The site on UPF0102 protein DEO39_01935, from a Clostridiales bacterium, poses a mixed chemical problem. Methionine, leucine, isoleucine and tyrosine lie among charged and polar side chains, so a binder must cover greasy surface without stranding groups that need water or a hydrogen-bond partner. All structures and binding effects here are computed, and none of these binders has been made or tested.

Target sequence: MTRNQDIGKHSEEYVAQYLERRGARILARNYSVHNVGEIDIICVYKEKILVIEVKSRDFRTRYGTPEESVTKSKQQKIMRTMLDYCRENDIRLECVSYYVAGVIHDEAGRILNVQFTSFI

Starting minibinder: SVERVIEILKFFAHEAKKDGMSKDEIRAFGRMFGAQLKRRFRDDPGVFRYLLKELRALFEEALKQ

Computed backbone of the complex, before any changes:
């Protein structure tokens, strides 16, 4: 597992635990549909369905917003993937909200902060 | 910004038409984007109405096959 893969896995786990501590229930992690895309976290928070894309950022390079690091193409793939999840689980697609979780870490890989921003 | 939202809607509508997305799927995404716009711009009803009009125009065009 490379250093970047370690940071990403650590960030995703941190976000999942952060959400659970706030009362969310994790429905799925790393949900993927072949040739469509992948979703990092799907959860329920206060009866709302949330899709979370986790993006790790080094403290020294945190100038952009988290949503700027998720392209329109990636957003579309996430939304297309979520359609399949909704069909399998009888969830209305319009009830889904999409966020980027920007995880800020230091040079040692320690997580300093997490920031949530909607796709739109 | 409003411009970025329009760019996202245009990109999605273009990709939906190009990829042969079914009419039912296009309508489902139209409802999804409508709900997102309503939530995002709940305090700016003029902006919401403007973006909803753009969404409808884009997705009506995508529904033409």
């Amino acid at each position: 597992m490379t250093r970047n893969q370690d940071i990403g896995k650590h960030s995703e786990e941190y976000v999942a635990q952060y959400l659970e501590r706030r009362g969310a229930r994790i429905l799925a992690r790393n949900y993927s549909v072949h040739n469509v895309g992948e979703i990092d976290i799907i959860c329920v928070y206060k009866e709302k369905i949330l899709v979370i894309e986790v993006k790790s950022r080094d403290f020294r390079t945190r100038y952009g917003t988290p949503e700027e690091s998720v392209t329109k193409s990636k957003q579309q793939k996430i939304m297309r993937t979520m359609l399949d999840y909704c069909r399998e689980n009888d969830i209305r697609l319009e009830c889904v909200s999409y966020y980027v979780a920007g995880v800020i870490h230091d040079e040692a890989g320690r997580i300093l902060n997490v920031q949530f921003t909607s796709f739109i | 910004s409003v411009e970025r939202v329009i760019e996202i809607l245009k990109f999605f509508a273009h990709e939906a038409k190009k990829d042969g997305m079914s009419k039912d799927e296009i309508r489902a995404f139209g409802r999804m984007f409508g709900a997102q716009l309503k939530r995002r711009f709940r305090d700016d009803p003029g902006v919401f109405r403007y973006l909803l009009k753009e969404l409808r125009a884009l997705f009506e065009e995508a529904l033409k096959q």

The binder has 65 residues, and every residue numbered higher than that belongs to the target. Binder helix 1 lies against target K72, S73, Q76 and M79, while helix 2 spans M79 to R87, the stretch from L93 to Y98, and the terminal I120. All mutations are in the binder, and each round is compared with the current lead, the best design so far.

## Round 1: F12I+K17R

F12I+K17R is predicted to bind far more weakly than the starting design. In helix 1, F12 rests on target Q76 and M79, whereas K17 has no consistent partner. The variant cannot be placed reliably, so blaming the lost aromatic ring is only an inference.

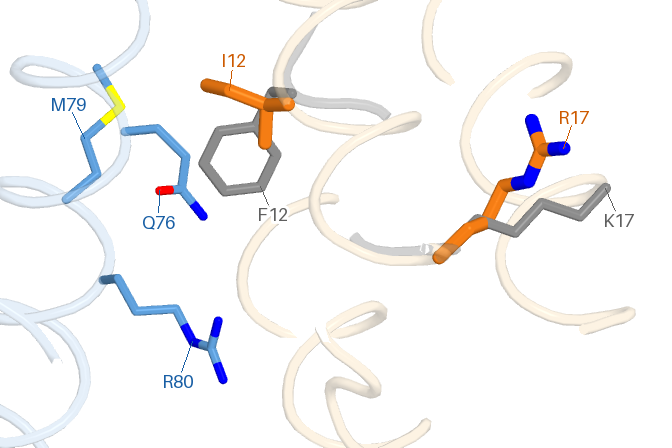
F12I+K17R near target Q76, M79 and R80, with old side chains in gray, new ones in orange and target residues in blue. Here and below, any dashes link polar atoms that lie close in one sampled model; only those that persist from model to model count as bonds in the text.

## Round 2: D19S+A28M

With D19S+A28M, the modelled interface improves, and this becomes the current lead. Position 19 trades a salt bridge to target R80 for a hydrogen bond. In helix 2, A28 only grazes L93, but the longer methionine settles against L83. That nonpolar contact may explain the gain, though neither mutation is tried alone.

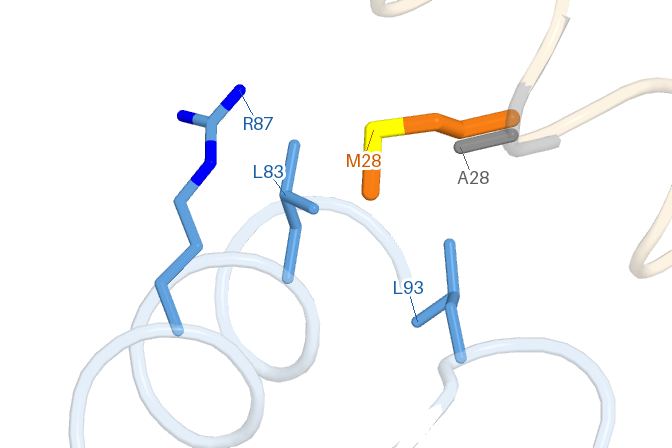
A28M beside target L83, R87 and L93.

## Round 3: S19D+F29M

Predicted affinity is much lower for S19D+F29M. Aspartate restores the salt bridge to R80, but M29 keeps only M79 and R80, giving up the phenylalanine's contacts with L83 and L93. A flexible chain probably covers this patch less well than a broad ring.

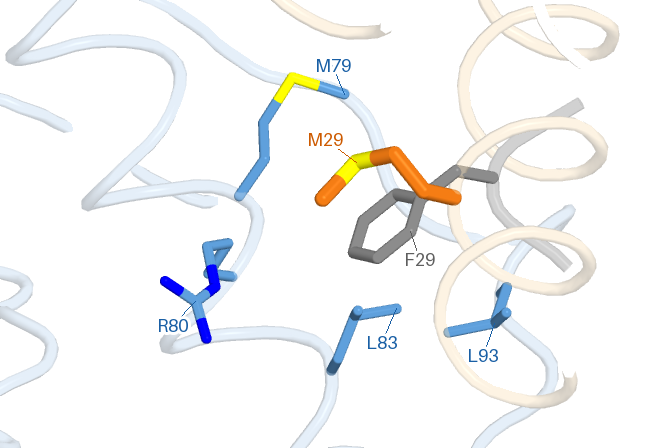
F29M among target M79, R80, L83 and L93.

## Round 4: M32Q+A35I

M32Q+A35I is computed to be strongly unfavorable. In helix 2, M32 lies across target M79, L93, E94 and Y98. Glutamine hydrogen-bonds to Y98 and the M79 backbone but leaves L93 and E94. I35 adds L93 to its E94 contact, while binder E25 loses its salt bridge to R87. The new hydrogen bonds may not repay the cost of taking an amide out of water.

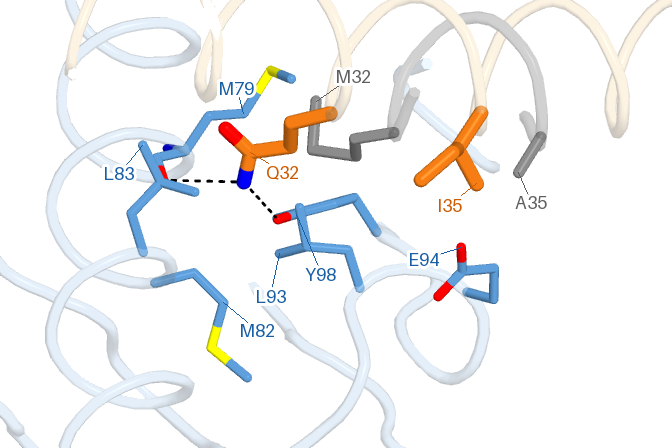
M32Q+A35I with target M79, L83, L93, E94 and Y98.

## Round 5: M32Q+F33L

The modelled interface deteriorates sharply with M32Q+F33L, and no dependable binding position emerges. In the current lead, F33 contacts target M79 and I120. Making one residue polar and shrinking its neighbor plausibly weakens the cover over M79, which both share.

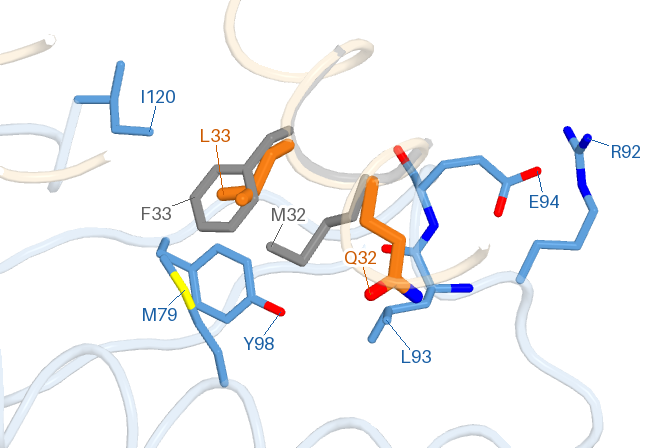
M32Q+F33L laid onto the earlier design's pose, near target M79, L93, Y98 and I120.

## Round 6: I8L+A35I

I8L+A35I is predicted to bind more weakly. In helix 1, leucine keeps isoleucine's contact with K72 and adds Q75, while I35 again reaches L93. However, binder V5 leaves I120, and E25 parts from L83 and R87. Local gains can come with losses elsewhere.

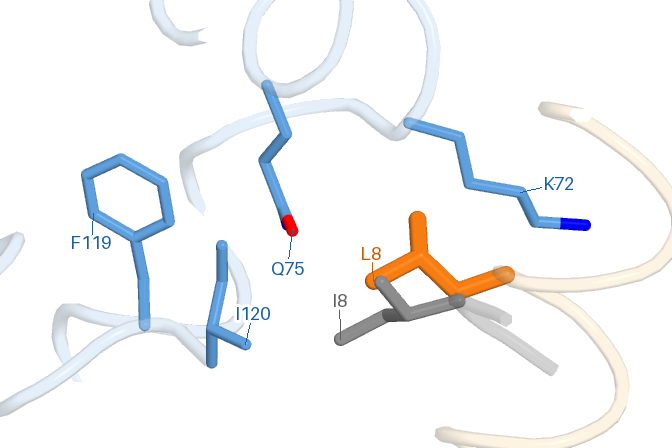
I8L beside target K72, Q75, F119 and I120.

## Round 7: F33Q+Q36E

For F33Q+Q36E, predicted affinity is far lower, and the complex has no trustworthy arrangement. F33 normally covers M79 and I120, with Q36 against Y98 and I120. An amide and a carboxylate are probably poor partners for this largely nonpolar surface.

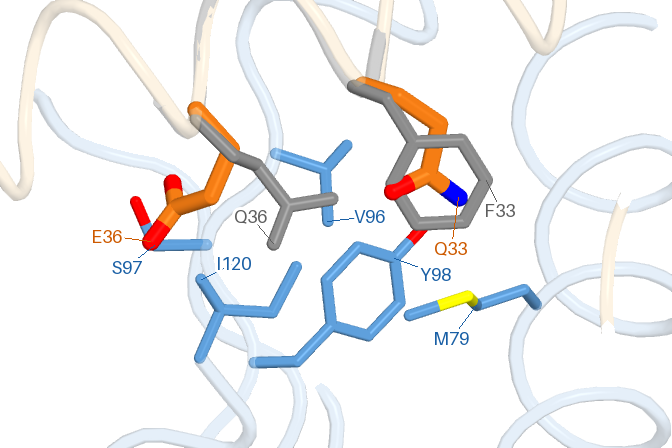
F33Q+Q36E laid onto the earlier design's pose, near target M79, Y98 and I120.

## Round 8: I8D+M32Y

I8D+M32Y is computed to be highly unfavorable. D8 forms a salt bridge with K72, and Y32 keeps methionine's partners while adding packing and a backbone hydrogen bond at I120. Yet binder V5 and F33 lose I120, and F12 loses M79. The bulky tyrosine may displace its neighbors, though aspartate could also be responsible.

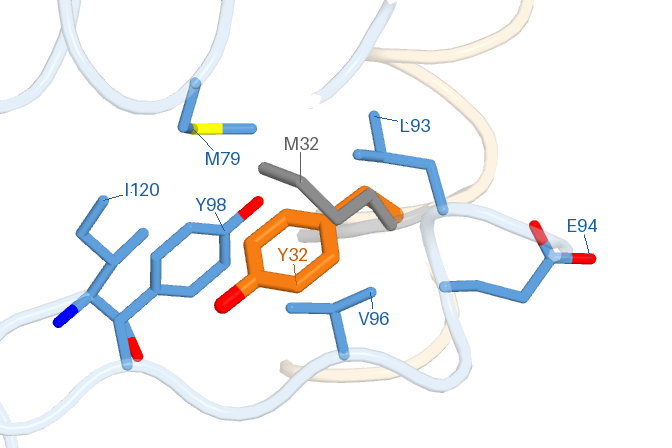
M32Y among target M79, L93, E94, Y98 and I120.

## Round 9: I8F+Q36L

I8F+Q36L is predicted to bind more tightly and becomes the current lead, retaining D19S+A28M. Where isoleucine met only K72, F8 also reaches Q75, M79 and I120. L36 lies against S97 and Y98 instead of Y98 and I120, and binder R39 regains a hydrogen bond to S97 lost in round 2. Both mutations offer more nonpolar surface, a likely benefit, but their contributions cannot be separated.

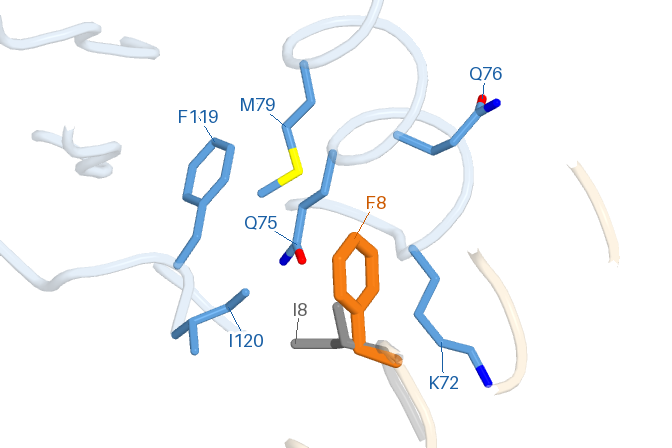
I8F with target K72, Q75, M79 and I120.

## Round 10: F8L+R40K

With F8L+R40K, the modelled interface deteriorates greatly. L8 retains only K72. In helix 2, R40 lies against I120 and hydrogen-bonds to its backbone, whereas lysine finds no lasting contact. Keeping the charge does not preserve arginine's reach or hydrogen-bond geometry, and both mutations withdraw from I120.

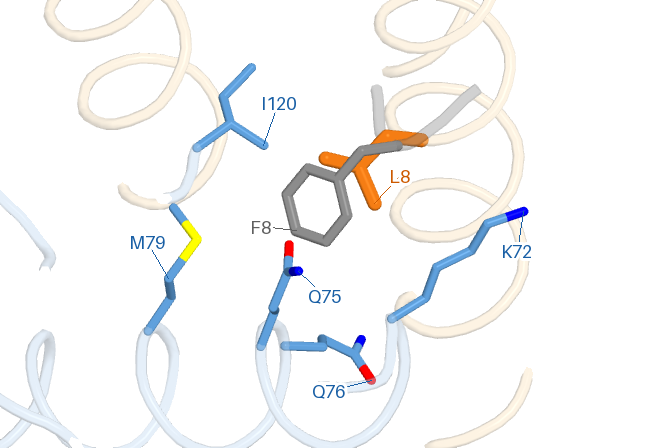
F8L near target K72, Q75, M79 and I120.

## Round 11: F8Y+F33L

Predicted affinity is much lower with F8Y+F33L. Tyrosine holds on to K72 but loses Q75, M79 and I120, perhaps because its hydroxyl does not fit there. L33 merely brushes M79 and I120, so neither position now covers that pair well.

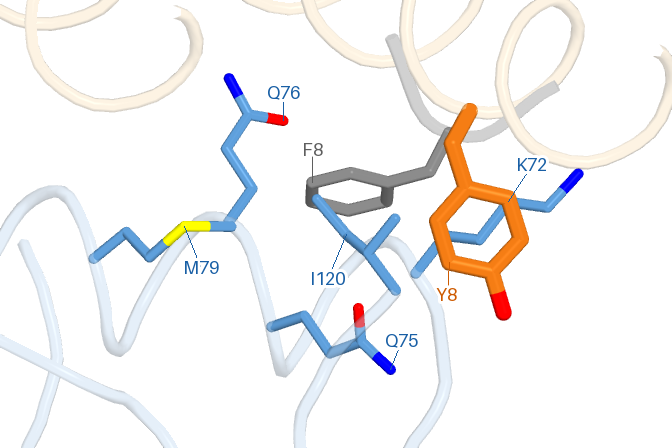
F8Y near target K72, Q75, M79 and I120.

## Round 12: M32Y+R39E

M32Y+R39E is predicted to bind far more weakly. Y32 keeps L93 and Y98 and hydrogen-bonds to the V96 backbone, but loses M79 and E94. In helix 2, R39 hydrogen-bonds to S97 and the backbone of E94 and V96, while glutamate has no stable partner. A carboxylate cannot donate hydrogen bonds as arginine does, and target E94 may repel it.

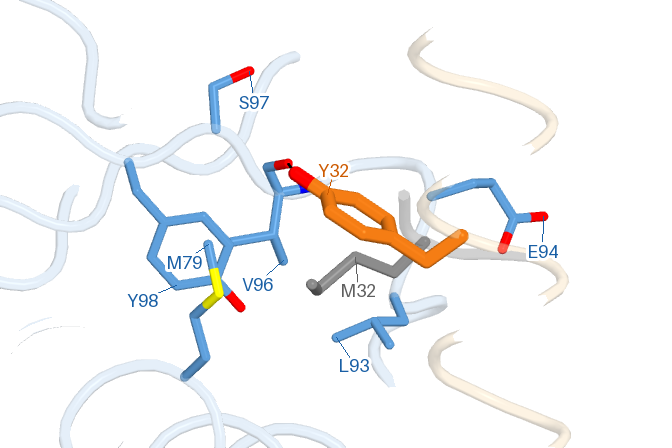
M32Y with target M79, L93, E94, V96 and Y98.

## Round 13: E25R+L36N

E25R+L36N is computed to be very unfavorable, leaving the binder's placement uncertain. E25 in helix 2 lies against L83 and pairs with R87, so arginine would bring like charges together. Asparagine is also more polar than the leucine that covers S97 and Y98. Either could explain the loss.

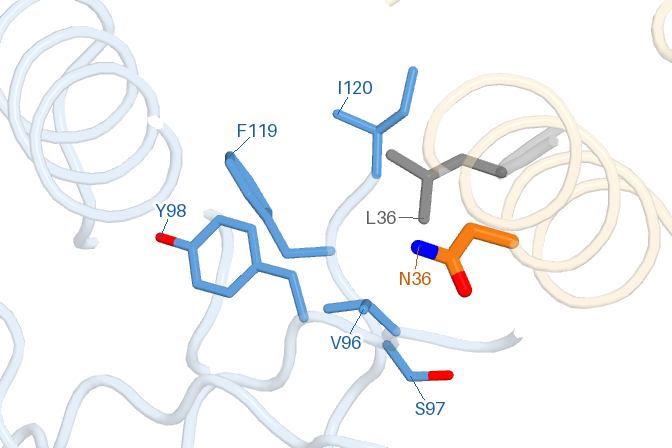
L36N near target S97, Y98 and I120.

## Round 14: F29N+F33L

The modelled interface deteriorates severely with F29N+F33L, and no convincing complex forms. The original rings sit a helical turn apart and together cover M79, R80, L83, L93 and I120. Smaller replacements, one of them polar, probably leave too much of that surface bare.

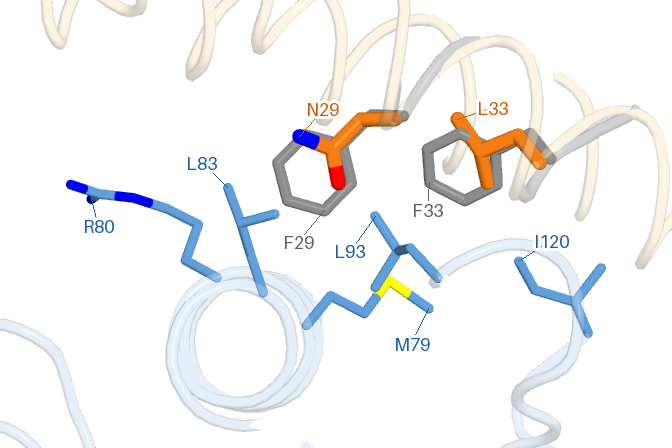
F29N+F33L laid onto the earlier design's pose, near target M79, L83, L93 and I120.

## Round 15: F12Q+F33V

F12Q+F33V has a far lower predicted affinity. Q12 hydrogen-bonds to Q76 and the K72 backbone but abandons M79, and the short V33 loses its hold on the target. As in round 4, new polar contacts do not appear to make up for lost packing.

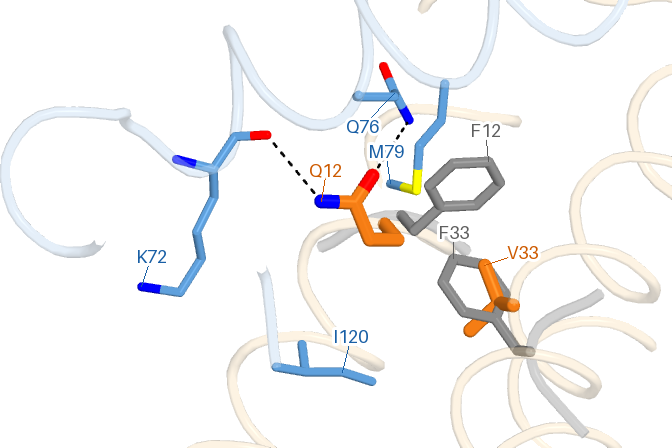
F12Q+F33V with target K72, Q76, M79 and I120.

## Round 16: R4K+F12L

R4K+F12L is predicted to bind much more weakly, with no reliable placement. In helix 1, R4 only skims target E67, Q75 and F119, making the loss of F12's ring from Q76 and M79 the likelier cause. That reading also fits the isoleucine and glutamine variants.

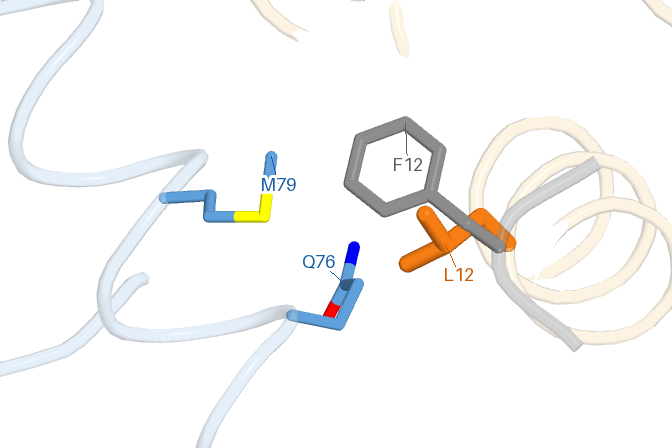
F12L beside target Q76 and M79.

## Round 17: F11Y+A35H

F11Y+A35H leaves predicted affinity about the same, and the current lead stays. In helix 1, Y11 keeps phenylalanine's contacts with K72, S73 and Q76, while H35 rests on E94 as alanine does. These polar surroundings apparently accommodate the added groups.

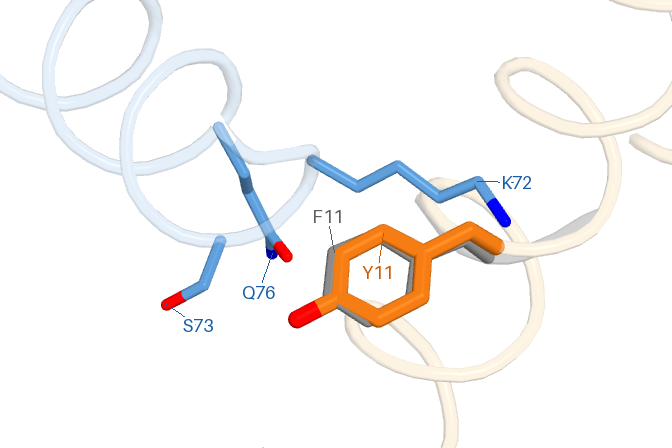
F11Y beside target K72, S73 and Q76.

## What this target wants

The best design comes from round 9 and carries I8F+D19S+A28M+Q36L. It is predicted to bind far more tightly than the start, with a confidently modelled interface.

Final sequence: SVERVIEFLKFFAHEAKKSGMSKDEIRMFGRMFGALLKRRFRDDPGVFRYLLKELRALFEEALKQ

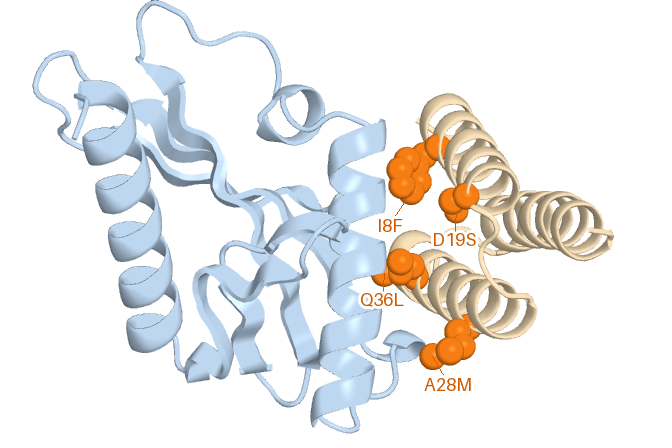
The final complex, with the target pale blue, the binder pale orange and side chains that differ from the start as orange spheres.

Because mutations come in pairs, preferences at single positions remain inferences. The predictions favor a nonpolar core around target M79, extending to L83, L93 and I120. Binder positions 8, 12, 29 and 33 suit phenylalanine, and position 32 suits flexible methionine. Methionine at 28 and leucine at 36 extend this cover to L83 and Y98.

Around that core, the predictions favor glutamate at binder position 25 facing target R87, and arginines at 39 and 40 for hydrogen bonds to the target backbone. The salt bridge from position 19 seems dispensable, and positions 11 and 35 tolerate tyrosine and histidine, although both variants with isoleucine at 35 fare worse.

The models argue against shrinking the core rings, putting tyrosine at 8 or 32, or reversing the charges at 25 and 39. Above all, they disfavor trading nonpolar packing for polar side chains, even when those form new hydrogen bonds or salt bridges.